The surface that this binder covers on its target, phosphoethanolamine N-methyltransferase from Eptatretus burgeri, is a stretch of β-sheet with an accessible edge strand, bordered by helices and loops. The 73-residue minibinder pairs its first strand with that edge, lays its first helix across the sheet, and brings its second strand against the target's N-terminal region. Every structure and binding effect described here is computed, not measured.

Target sequence: MRDFPENTFDVVYSQDAILYTMDKFSLFQKFHRWLKPTGRFIMCDFCCGEKPWSEEFQKFADQSGYILWTLSAMAKSLQDAGFAEVHVTDLNQEMVKSMNNYLKYFNDNQAEFVKNFSQAEYDDFVRIWKFREMALEANYYSWGLFEGKKNLL

Starting binder sequence: GVKLNGSGVSGRIALKALLKLLKSLDIKEVLVIFIQENPESESEDEDGKKFWQVVKLSTPELIKIVEEVLAEN

The predicted pose of the binder on its target:
Amino acid sequence: MRDFPENTFDVVYSQDAILYTMDKFSLFQKFHRWLKPTGRFIMCDFCCGEKPWSEEFQKFADQSGYILWTLSAMAKSLQDAGFAEVHVTDLNQEMVKSMNNYLKYFNDNQAEFVKNFSQAEYDDFVRIWKFREMALEANYYSWGLFEGKKNLL
Amino acid sequence: GVKLNGSGVSGRIALKALLKLLKSLDIKEVLVIFIQENPESESEDEDGKKFWQVVKLSTPELIKIVEEVLAEN
């Protein structure tokens, strides 16, 4: 990760990137340091439910290289990094709708997909998206929006 | 250039929250973090196989990008 001077940015915006980071707390400390005193963050990312997970979900996370924390663990880590007014919006149901829209799109366009790729590749895409949707519905997988301020100003 | 995901219901909510912030405050410097995959190169950072893209943008530039993405989706 590139480093920046402290007190540089008004906003840090992160989209679906933190799930790959092992040391999330250290990264949040960097975000806090890089922000101006009046600065804010907005982040959206994939998260998880409480353990135990199904064997299938654990394998999915391992194979994908995902380091998943719960919504509450993410929020606590942001607070521990010094952020004020940390607010979490659980958008799991909204992500389920998004996954269903993608599945309908794949189904409606199966012939074109197979023409350009293969039936095997199509089947694999559908299997993965269906698994993601099922994991969201079962609350093993989630997606959230995190907002906060560097300071209480 | 910068590629933000505004597809689906969830992505639109995140971008609308960002847009509201950008328009409501005197914001000049924004750091944007997203993932770019490069299958032909090896990652040498501590995050593994993925390359983070970290982009500094002015507020007018980012507003334009977000509004275009929201209009398309």

Each trial mutates the incumbent, the best design so far, and is compared with it.

Trial 1 makes K28E, in the loop before the binder's first strand, and binding probably persists unchanged. Lys28 and Glu28 both hydrogen-bond to the target's Asp10 through the backbone, which may explain why reversing the charge matters so little. Lys28 stays.

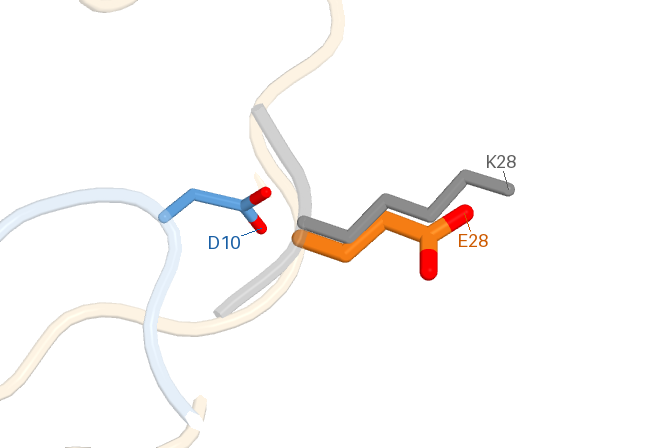
K28E near the target's Asp10, with the old side chain gray, the new one orange and target residues blue. Each close-up shows one of several predicted models, with close polar atoms joined by dashes; the discussion ignores those that don't recur across predictions.

Trial 2 introduces L25Y in the same loop, and the result is a predicted improvement in binding. Leu25 packs against the target's Arg40, whereas Tyr25 only grazes it, so the contacts do not account for the gain. Tyr25 joins the incumbent.

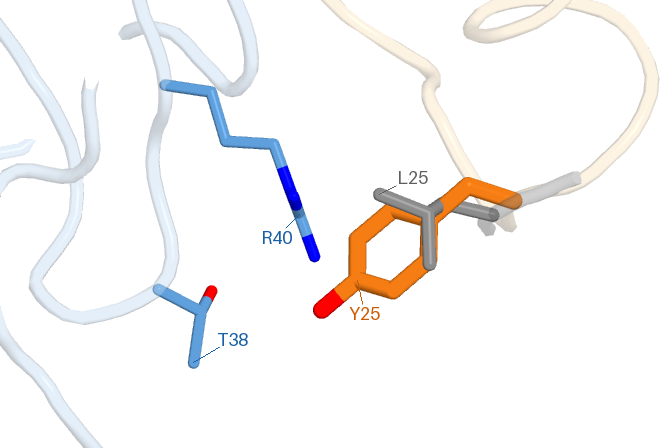
L25Y beside the target's Thr38 and Arg40.

In trial 3, the I33V variant's affinity is estimated to be close to the incumbent's. On the binder's first strand, both isoleucine and valine make backbone hydrogen bonds with the target's Tyr13 and Gln15 and rest against Ser14 and Phe31. Isoleucine's extra carbon appears to add little, and the mutation is not kept.

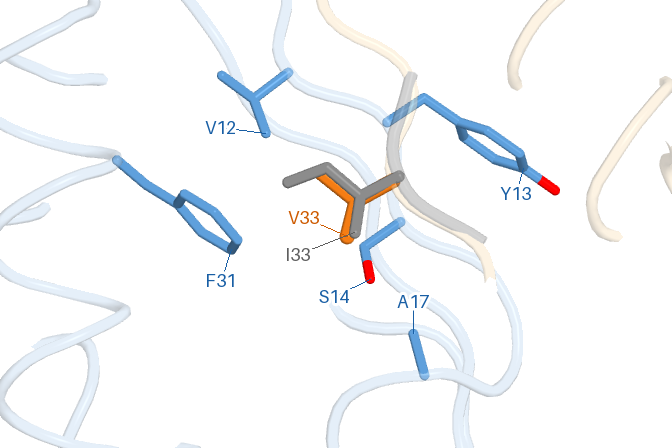
I33V among the target's Tyr13, Ser14 and Phe31.

Given E40I, the variant in trial 4 is expected to equal the incumbent in binding. Neither residue at this binder loop position holds a lasting contact with the target, so the new hydrophobic side chain has no evident partner. Glu40 remains.

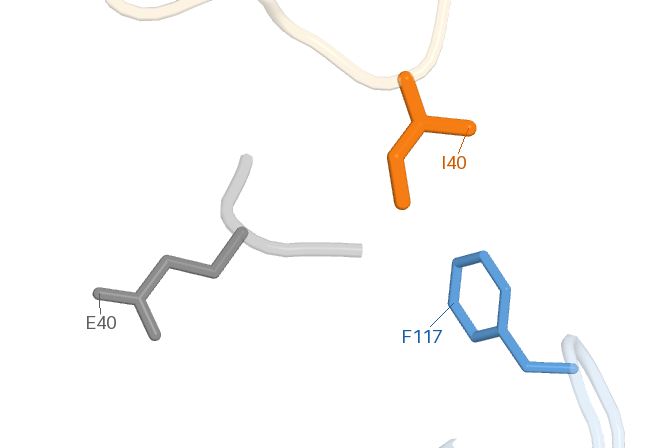
E40I and the target's Phe117, with the old binder overlaid on the new pose.

With E37P in trial 5, predicted binding stays level. Proline restricts the backbone of this binder loop but, like glutamate, makes no sustained contact with the target. Elsewhere the binder's Trp52 gains packing and a hydrogen bond with the target's Ala17, without apparent benefit. The incumbent stands.

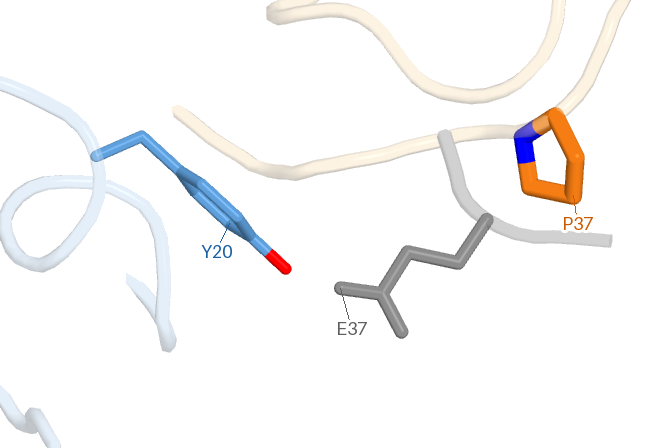
E37P near the target's Tyr20.

Trial 6 combines A14W and L18D in the binder's first helix, and the computed outcome is a large loss of binding. In the incumbent, Ala14 sits against the target's Cys44, and Leu18 against Tyr13 and Ile42. The variant cannot be placed reliably on the target. Tryptophan may crowd a small space, and aspartate may be costly to bury against nonpolar groups, but the two effects cannot be separated. Both mutations are discarded.

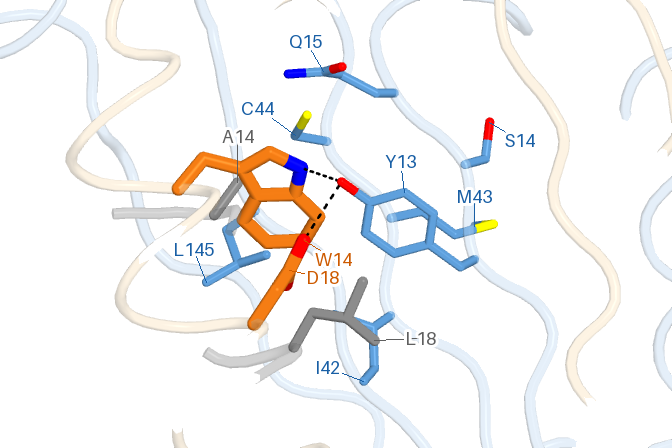
A14W and L18D facing the target's Tyr13, Ile42 and Cys44.

Trial 7 pairs L18D with L31I, and binding probably deteriorates sharply. Leu31, on the binder's first strand, packs among the target's Phe4, Phe9, Val12 and Trp34, while its backbone pairs with Val11 and Tyr13. Again no dependable pose emerges. Suspicion falls on Asp18, which this variant shares with the previous one, though isoleucine's different branching could also fit poorly. Neither mutation is kept.

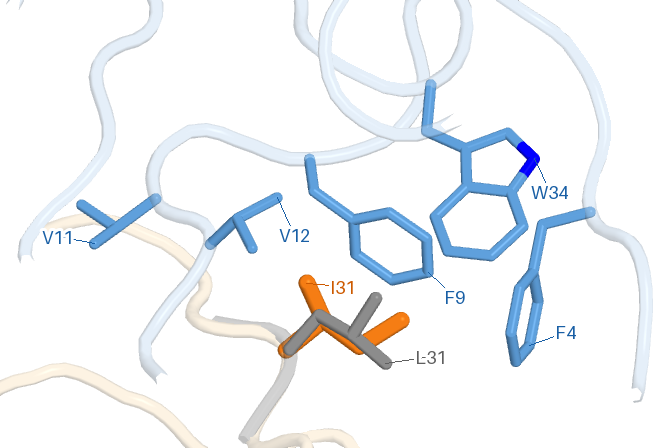
L31I among the target's Phe4, Phe9, Val12 and Trp34.

Trial 8 introduces I33S, which brings a predicted improvement in binding. Ser33 preserves the strand pairing with the target's Tyr13 and Gln15, still touches Ser14, and now hydrogen-bonds to it. It gives up contact with the target's Phe31, which the binder's Leu31 takes over. Since valine made no difference here, the likely advantage is a small hydroxyl-bearing side chain facing a polar partner. Ser33 is carried forward.

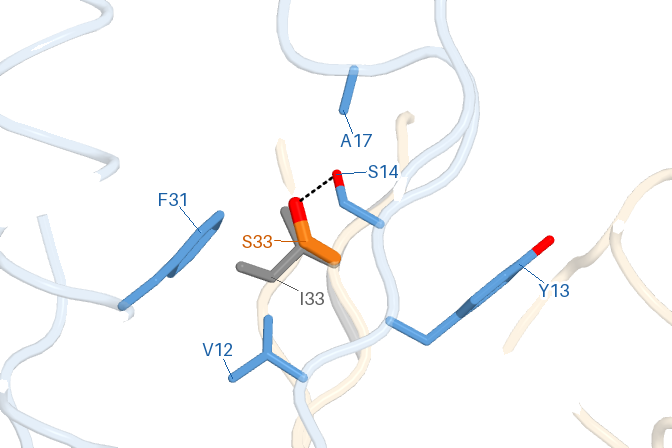
I33S beside the target's Tyr13, Ser14 and Phe31.

In trial 9, the L18R variant's affinity is estimated to be far below the incumbent's. Leucine's packing on the target's Tyr13 and Ile42 gives way to a complex with no trustworthy pose. This single mutation isolates the helix position, and with the aspartate variants it suggests that this hydrophobic patch tolerates neither sign of charge. Leu18 stays.

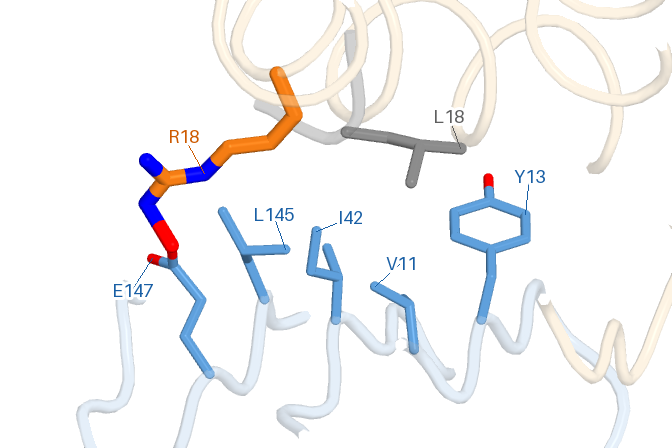
L18R facing the target's Val11, Tyr13 and Ile42.

Given L31S, the variant in trial 10 is expected to fall well short of the incumbent in binding. Ser31 retains the backbone hydrogen bonds and touches the target's Phe9 and Val12, but no longer reaches Phe4, Phe31 or Trp34. The hydrogen bond from the binder's Ser33 to the target's Ser14 also disappears. Strand pairing alone seems insufficient when this aromatic pocket is left underfilled, and Leu31 is retained.

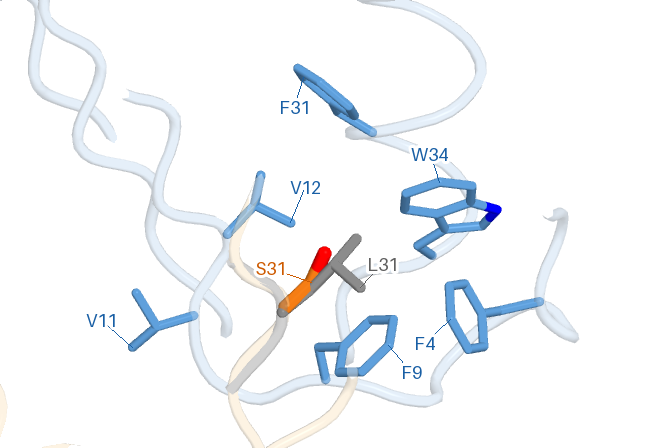
L31S among the target's Phe4, Phe9, Val12, Phe31 and Trp34.

With N5G in trial 11, predicted binding drops steeply. Asn5, in the binder's N-terminal loop, makes a backbone hydrogen bond to the target's Gln15 and also hydrogen-bonds to Tyr102. The glycine variant has no reliable placement. Removing the amide side chain while freeing the backbone may unsettle the loop leading into the helix. Asn5 stays.

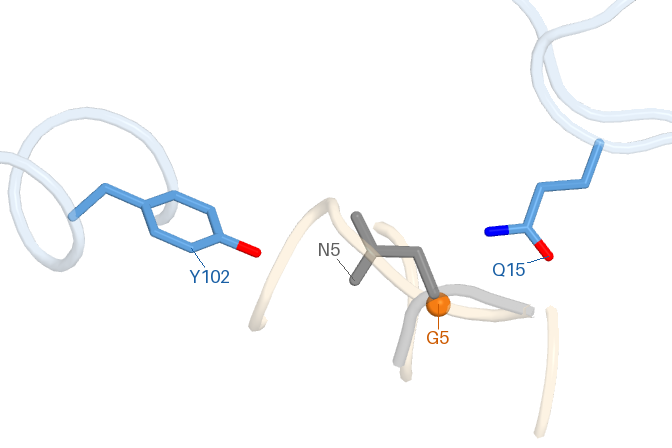
N5G near the target's Gln15 and Tyr102.

For V54I in trial 12, the computed outcome is a gain in binding. On the binder's second strand, Val54 touches the target's Met1 and Phe4, while Ile54 touches just Phe4. The binder's Leu31 also loses contact with the target's Phe31, and its Lys50 loses a hydrogen bond to Tyr20. A larger aliphatic group may fit this aromatic neighborhood better, but the contacts do not show why. Ile54 enters the incumbent.

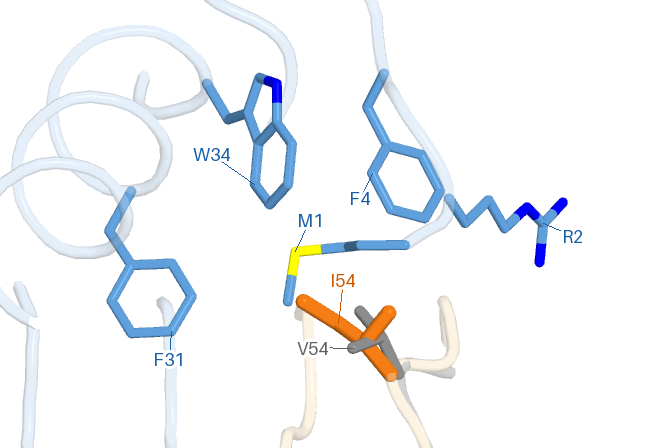
V54I beside the target's Met1, Phe4 and Trp34.

Trial 13 makes G8T and S10A together, and binding probably improves. Just before the binder's helix, Gly8 only brushes the target's Ser98, whereas Thr8 packs against both Met95 and Ser98. Within the helix, Ala10 gives up serine's hydrogen bonds to Ser98, keeps its packing on Glu94, Met95 and Trp143, and adds Leu91. The binder's Ala14 now reaches Trp143, while its Trp52 leaves Ala17. Closer nonpolar packing plausibly outweighs the lost hydrogen bonds, although neither mutation can be credited alone. Both are carried forward.

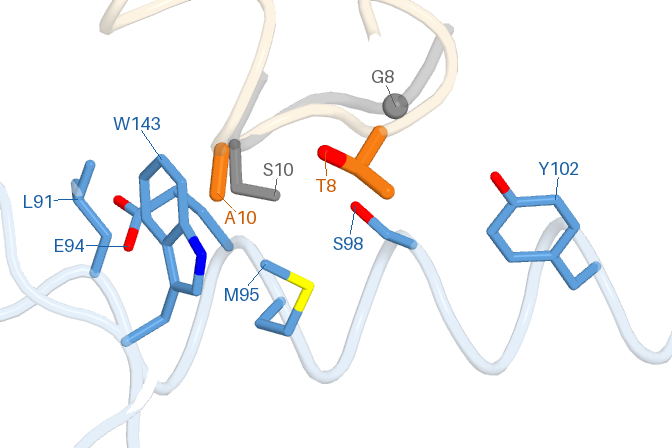
G8T and S10A against the target's Leu91, Glu94, Met95, Ser98 and Trp143.

Trial 14 introduces V9A and E29K, with no predicted shift in binding. In the binder's helix, Ala9 loses valine's contact with the target's Lys97 but keeps those with Glu94 and Ser98. On the first strand, Lys29 reproduces glutamate's packing on the target's Phe9 and its backbone bonds with Asp10 and Val11. The binder's Ile54 gains a backbone hydrogen bond to Arg2. The exchanges may each be neutral or may offset one another, and neither is adopted.

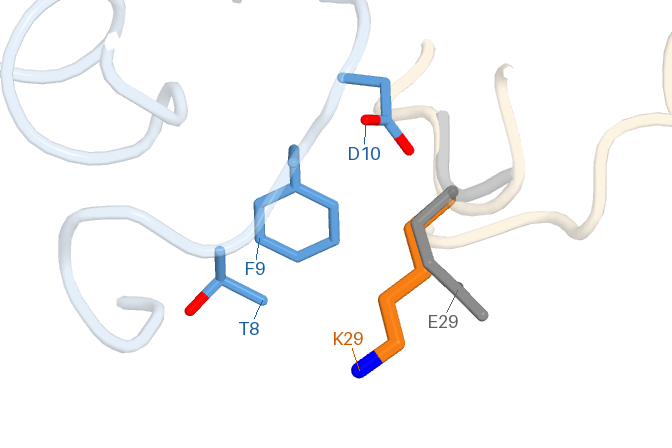
E29K beside the target's Thr8, Phe9 and Asp10.

In trial 15, the variant carrying G11A and K56S has an estimated affinity higher than the incumbent's. Binder residue 11, in the helix, barely reaches the target's Trp143 before or after, and residue 56, on the second strand, rests on Phe9 in both forms. The binder's Val9 loses contact with the target's Lys97. These contacts leave the gain unexplained. Alanine generally stabilizes a helix better than glycine, but its contribution is not isolated here. Both mutations are kept.

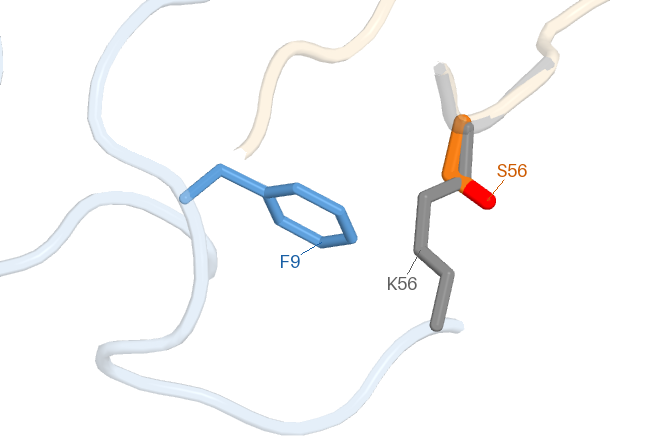
K56S next to the target's Phe9.

Given E46I, the variant in trial 16 is expected to match the incumbent in binding. This binder loop position has no persistent target contact with either side chain. The binder's Glu29 loses its packing on the target's Phe9 and its backbone pairing with Val11, at no evident cost. Glu46 remains.

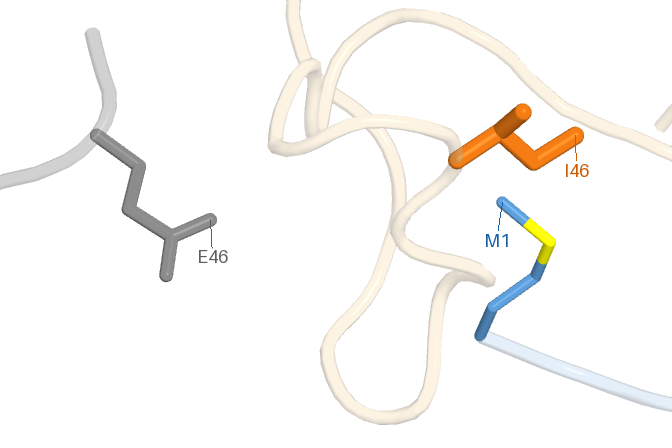
E46I and the target's Met1, with the old binder overlaid on the new pose.

The best design overall is the one from trial 15, carrying G8T, S10A, G11A, L25Y, I33S, V54I and K56S. It is predicted to bind far better than the starting design, and its interface is modelled with confidence.

Final binder sequence: GVKLNGSTVAARIALKALLKLLKSYDIKEVLVSFIQENPESESEDEDGKKFWQIVSLSTPELIKIVEEVLAEN

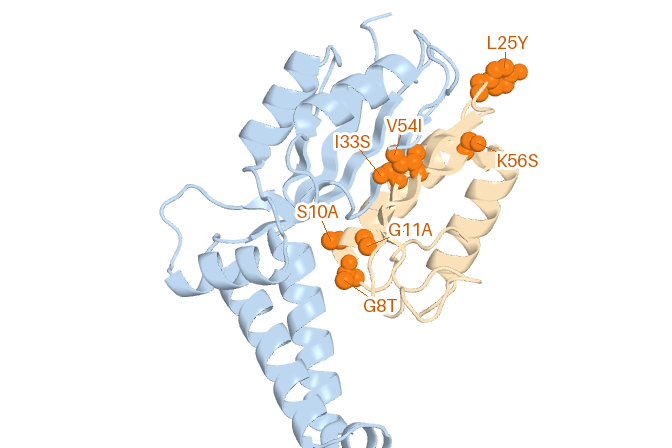
The final complex, with the target pale blue, the binder pale orange and the side chains that differ from the start shown as orange spheres.

For this target, the predictions favor a binder strand, residues 29 to 33, paired with the target's edge from Asp10 to Gln15 and supported by well-matched side chains. Binder position 31 calls for a hydrophobic residue such as leucine among the target's Phe4, Phe9, Val12 and Trp34, and position 33 for a small hydroxyl group facing Ser14. Nearby, isoleucine is preferred to valine at position 54, where it meets the target's Met1, Phe4 and Trp34 in the final model.

On the helix side, the predictions favor leucine at binder position 18 against the target's Tyr13 and Ile42, asparagine at position 5 near Gln15 and Tyr102, and Thr8 together with Ala10 against the surface formed by Leu91, Glu94, Met95, Ser98 and Trp143. Tyr25 and the combination of Ala11 with Ser56 are also favored, for reasons the contacts leave open. The changes to avoid are a charge at position 18, a small polar residue at 31 and glycine at 5, while the substitutions tried at loop positions 28, 37, 40 and 46 offer no predicted gain.